# Fitting a helical minibinder to a DsbA family protein

The site on this DsbA family protein from Actinomycetota posed a mixed chemical problem. Nonpolar side chains lay among loop threonines, exposed backbone groups and positively charged arginines. A binder had to cover the greasy surface without depriving the polar groups of partners.

Target sequence: MSAERLGSAPLPALRPEDHVRGPADGRLVVVYADFECPFCAAVEVRLRDLPLRIAFRHFPVTTSHPRAMAAACAAEAAHRQGAFWAMHDALFADQGRLDDPHLWARAERLGLDAAAFDADRRSEAVHARVSGDFRTGIRAGVVTTPTLFVDGHRHSGRPSAELWALLA

Starting minibinder, 85 residues: MSKKYKKELKKMKKKLKKLVKYYRKNLDPDDPAYDDYDNVIAISEQLIEDLEIDDDLDEAVKTHLEHVTIIRADFKKKVEEAKRQ

All structures and changes in binding were computed, and none was checked by experiment.

The binder's second helix initially faced two target loops, F59 to S64 and G141 to T145. Its third helix ran past target R135, I138 and R139 toward R5 and L6. Each mutant was built from the best design so far and compared with it.

## A to L at position 42

Computed binding fell sharply with A to L at position 42. In the binder's second helix, A42 had hydrogen-bonded through its backbone to target T63. Leucine kept that bond and added packing against target T63 and S64. The extra bulk may have suited this polar loop poorly, although the contacts showed no clear defect. Alanine stayed.

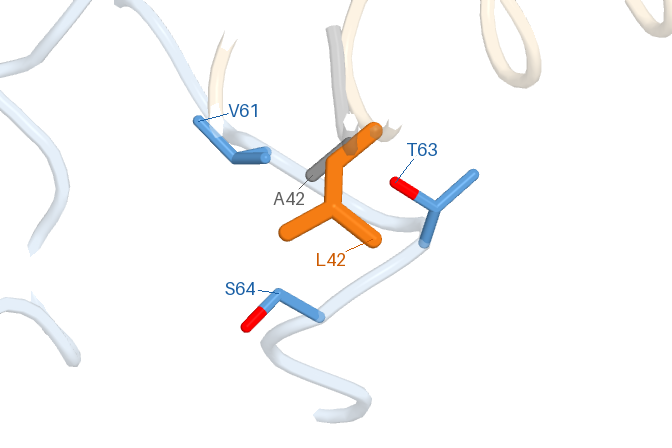
A to L at position 42 beside target V61, T63 and S64, with the old side chain gray, the new one orange and target residues blue. Each close-up shows one of several predicted models, with close polar atoms joined by dashes; some don't hold up in repeat predictions, and the text doesn't count them.

## I to Y at position 43

Changing I to Y at position 43 was predicted to be very harmful. Binder I43, in the second helix, had nestled against target F59, V61 and V143, whereas tyrosine could not be placed reliably. That nonpolar cluster probably could not accommodate a larger, hydroxyl-bearing ring, and isoleucine was retained.

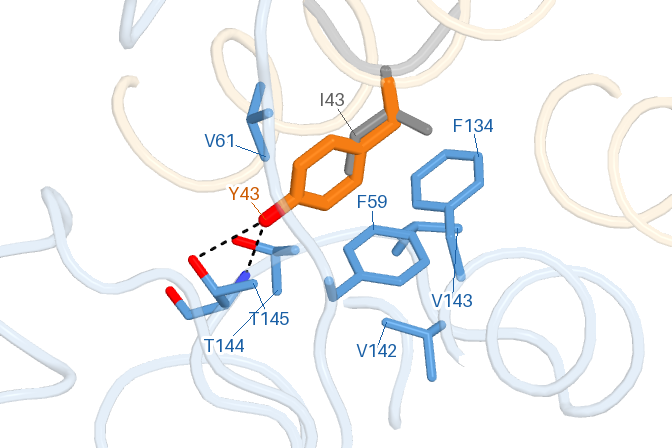
I to Y at position 43, with target F59, V61, F134 and V143.

## D to N at position 35

Predicted affinity increased with D to N at position 35. Both side chains rested against target F39 from the second helix, and a neutral amide may have been easier than a carboxylate to shield from water there. Elsewhere, binder V40 gained contact with target M1, while binder N39 lost its hydrogen bond to the target T145 backbone. This mutant became the best design so far.

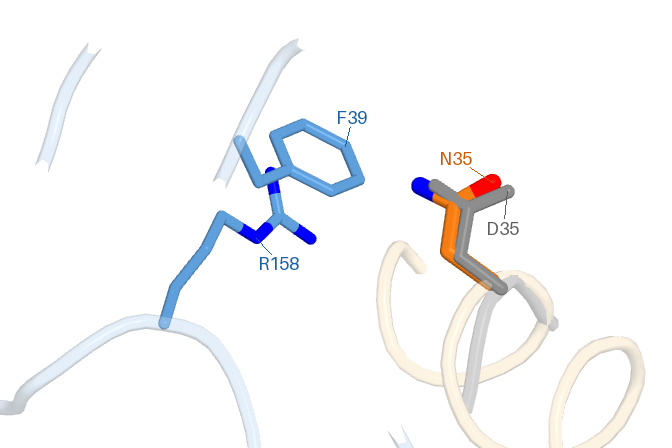
D to N at position 35, with target F39 and R158.

## N to E at position 39, D to A at position 54, I to V at position 71

Together, N to E at position 39, D to A at position 54 and I to V at position 71 greatly lowered computed binding. Binder E39 kept the hydrogen bond to target T144 and added bonds to T145. However, A54 in the binder's loop gave up a salt bridge to target R135, and V71 in the third helix no longer reached target M1, L6 or V143. These losses may have outweighed the new bonds, but no substitution was tested separately. None was kept.

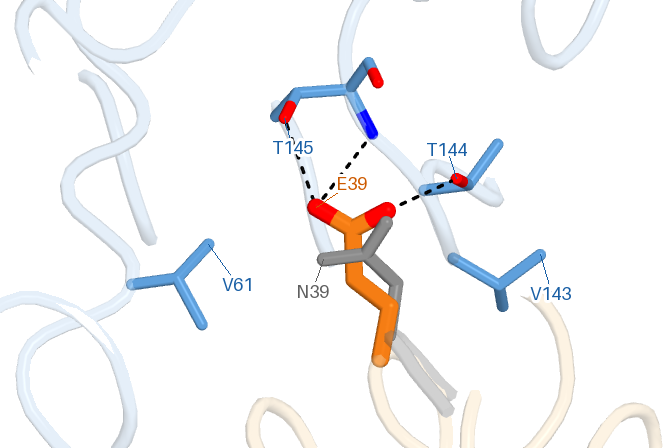
N to E at position 39, with target V61, V143, T144 and T145.

## L to A at position 47

The mutant with L to A at position 47 showed a large decrease in predicted affinity. Alanine still touched target I138 from the second helix, as leucine had, so the contacts did not explain the drop. Leucine may have filled space or supported the binder's own fold, and it remained in place.

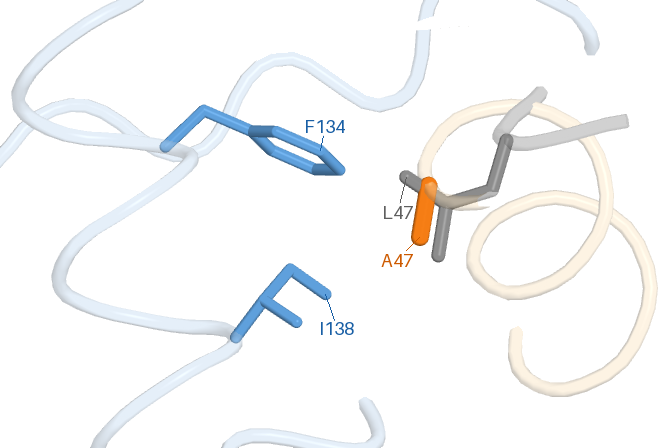
L to A at position 47, with target F134 and I138.

## N to V at position 39, A to F at position 42, H to S at position 67

Computed binding went far down with N to V at position 39, A to F at position 42 and H to S at position 67. Binder V39 and F42 traded hydrogen bonds to target T144 and T63 for packing around V61. In the third helix, S67 bonded to target R154, abandoning histidine's contacts with target L6, G141 and V143. The whole binder shifted, obscuring individual effects, and the mutant was discarded.

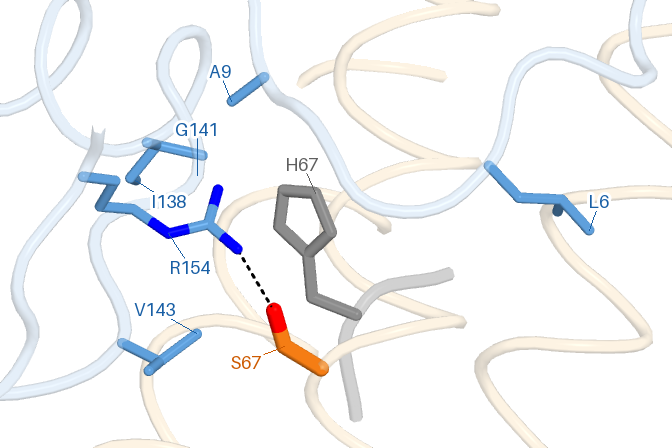
H to S at position 67, with target L6, G141, V143 and R154.

## I to Y at position 43, with N35 present

On the design carrying N35, I to Y at position 43 again decreased predicted affinity greatly and was rejected. Isoleucine's packing against target F59, V61 and V143 gave way to an uncertain placement, reinforcing the inference that tyrosine fitted poorly.

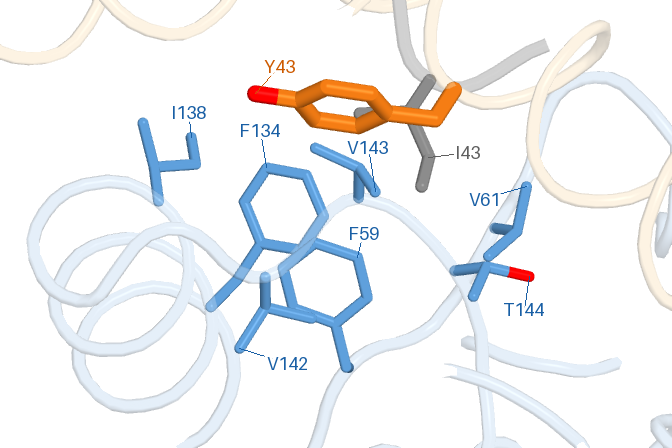
I to Y at position 43, with target F59, V61, I138 and V143.

## I to E at position 53

The substitution I to E at position 53 was predicted to be helpful. Neither side chain made lasting contact with the target from this loop. Nearby, binder D50 gained a salt bridge to target R135 and binder D56 packed against the same arginine, while binder D36 gained contact with target T144. Glutamate may have acted indirectly, adjusting the loop or adding negative charge near a positive surface. E53 was carried forward with N35.

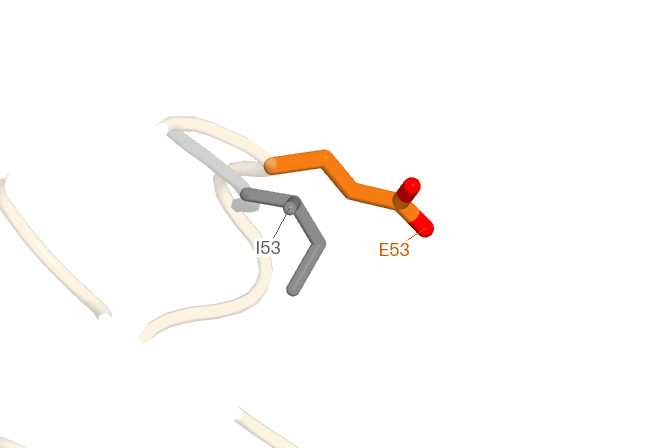
I to E at position 53, with no target residue near enough to draw.

## A to D at position 33

With A to D at position 33, computed binding went down. Neither residue engaged the target steadily from this early part of the second helix. Binder D50 and D56 lost their contacts with target R135, and binder H67 lost target V143, but the cause of these distant changes was unclear. Alanine was kept.

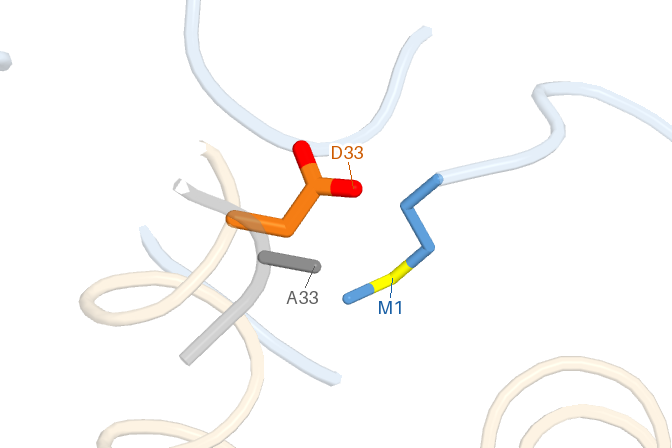
A to D at position 33, with target M1.

## A to I at position 60, T to A at position 63, H to N at position 67

Predicted affinity decreased when A to I at position 60, T to A at position 63 and H to N at position 67 were combined in the third helix. Binder I60 extended its reach from target I138 to R135 and R139, whereas binder A63 lost R139 and only grazed I138. Binder N67 bonded to the target I138 backbone but surrendered histidine's hydrogen bond and packing with target L6. The added coverage apparently did not repay the losses, and all three were dropped.

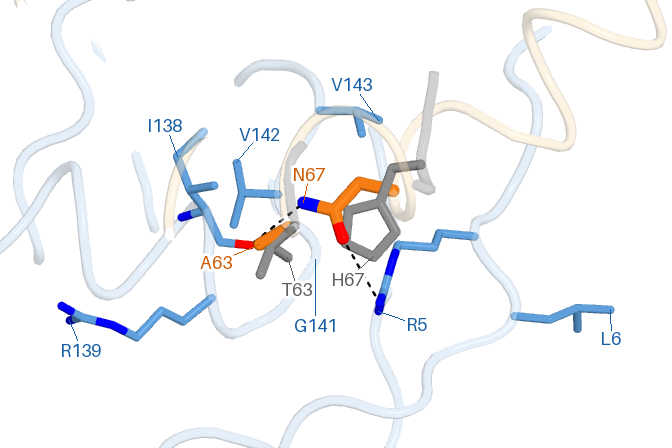
H to N at position 67 and T to A at position 63, with target L6, I138, R139 and V143.

## P to V at position 32, D to Q at position 36, D to S at position 50

Combining P to V at position 32, D to Q at position 36 and D to S at position 50 was predicted to be harmful. Binder V32 lost only a glancing contact with target R158. Binder Q36 still touched target T144 but lacked aspartate's hydrogen bond to it and contact with M1, while binder S50 lost the salt bridge to target R135. Either polar loss could have contributed, and the set was rejected.

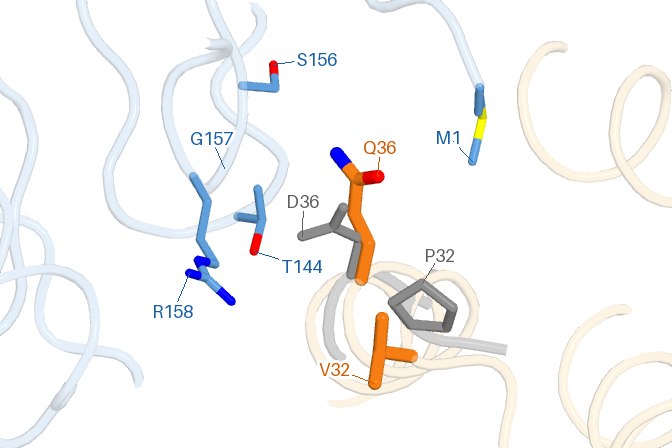
D to Q at position 36 and P to V at position 32, with target M1, T144 and R158.

## H to Y at position 67, I to V at position 71, D to I at position 74

A steep fall in computed binding followed H to Y at position 67, I to V at position 71 and D to I at position 74. Binder Y67 touched target A3 and V143 but lost L6 and G141. Binder V71 retained only target M1, and binder I74 could not replace aspartate's salt bridge to target R5. Jointly, they probably loosened the third helix from the target's N-terminal region. None was carried forward.

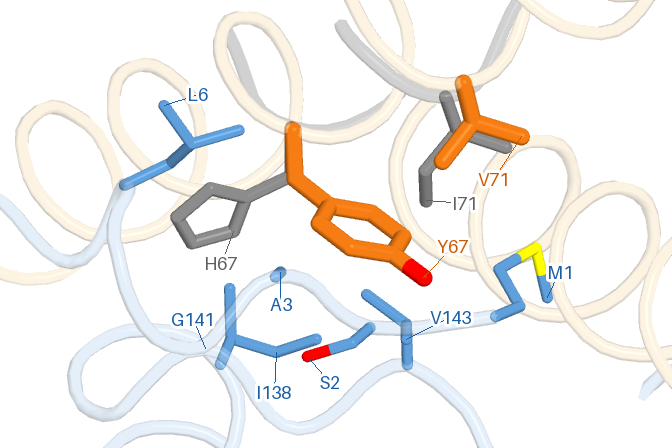
H to Y at position 67 and I to V at position 71, with target M1, A3, L6 and V143.

## D to N at position 36

Alone, D to N at position 36 decreased predicted affinity. The amide, in the second helix, stayed against target M1 but lost aspartate's packing and hydrogen bond with target T144, a plausible reason for the decline. The best design so far was unchanged.

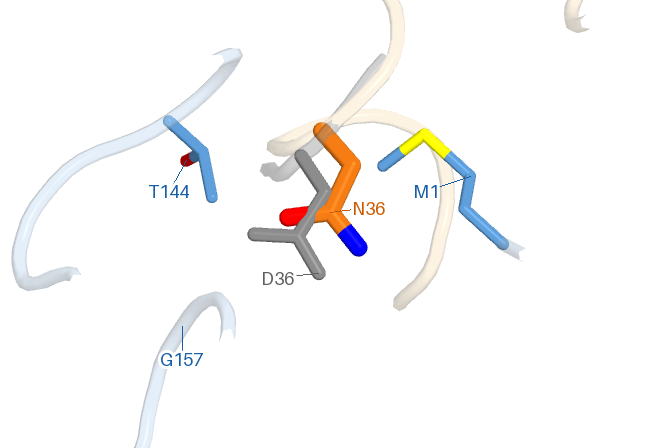
D to N at position 36, with target M1, T144 and G157.

## D to N at position 36, N to D at position 39, A to V at position 60

Computed binding went up with D to N at position 36, N to D at position 39 and A to V at position 60. This time, binder N36 preserved the hydrogen bond to target T144. Where binder N39 had only packed against T144, D39 also hydrogen-bonded to it and to the target T145 backbone. Binder V60 added target R135 to alanine's contact with I138, although binder D50 and D56 lost contacts with that arginine.

Moving the carboxylate one helical turn may have positioned it better to accept hydrogen bonds, but valine's contribution could not be separated. All three were carried forward.

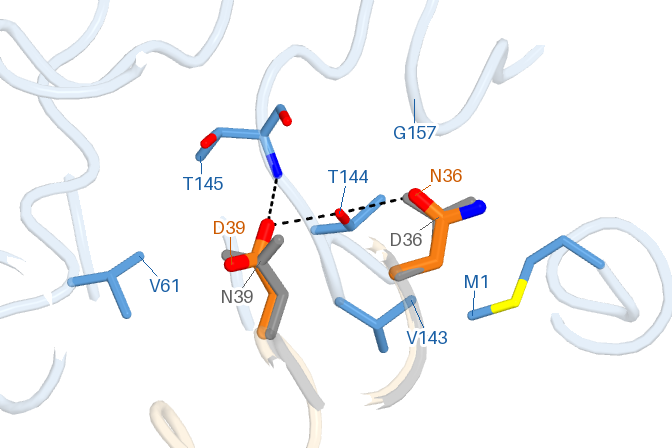
D to N at position 36 and N to D at position 39, with target M1, T144 and T145.

## A to D at position 33, with N36, D39 and V60 present

In this background, A to D at position 33 was again predicted to be harmful. Unlike alanine, aspartate brushed target M1, but binder H67 once more lost target V143. No direct contact explained the result, and alanine stayed.

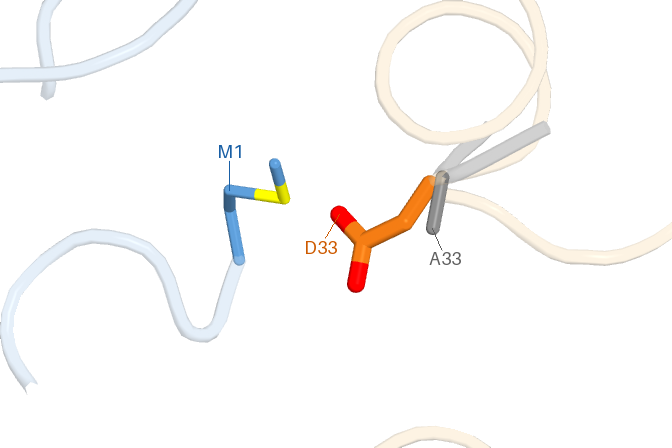
A to D at position 33, beside target M1.

## H to F at position 64

Predicted affinity decreased with H to F at position 64, which was not kept. Phenylalanine packed from the third helix against target I138, which histidine had only skimmed. Meanwhile, binder T63 moved from target I138 to R139, and binder N35 and N36 lost target F39 and M1, respectively. The new contact may have come at the expense of the wider fit.

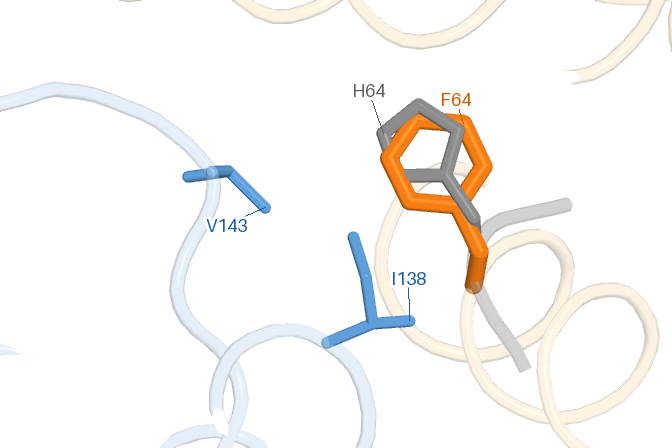
H to F at position 64, with target I138 and V143.

## The resulting design

The overall best design carried D to N at position 35, D to N at position 36, N to D at position 39, I to E at position 53 and A to V at position 60. Its computed binding was far above that of the start, and its interface was modelled with confidence.

Final sequence: MSKKYKKELKKMKKKLKKLVKYYRKNLDPDDPAYNNYDDVIAISEQLIEDLEEDDDLDEVVKTHLEHVTIIRADFKKKVEEAKRQ

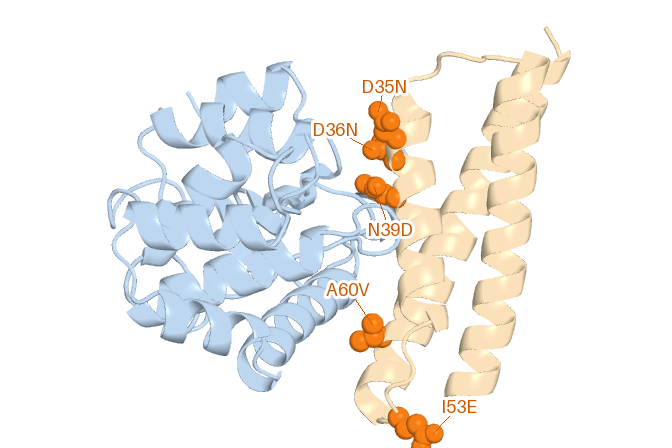
The final complex, with the target pale blue, the binder pale orange and side chains differing from the start as orange spheres.

## What the predictions favored

On the binder's second helix, the predictions favored aliphatic I43 against target F59, V61 and V143, small A42 beside target T63, leucine over alanine at position 47, and neutral N35 against target F39. Binder N36 and D39, favored together with V60, supplied short polar side chains to the target's T144 and T145 loop. Binder Q46 bonded to target P60 and T62 but was never varied.

On the third helix, the preferred design kept H67 and I71 against target V143 and its surroundings, with V60 and T63 covering target I138. Acidic residues matched the arginines: binder E52, D54 and D56 paired with target R135, and binder D74 with target R5. Glutamate was also favored at binder position 53, without direct contact.

The predictions argued against leucine at binder position 42, tyrosine at 43, aspartate at 33 and phenylalanine at 64. They also disfavored combinations that replaced binder H67, shortened I71 or removed acidic side chains facing the target's arginines.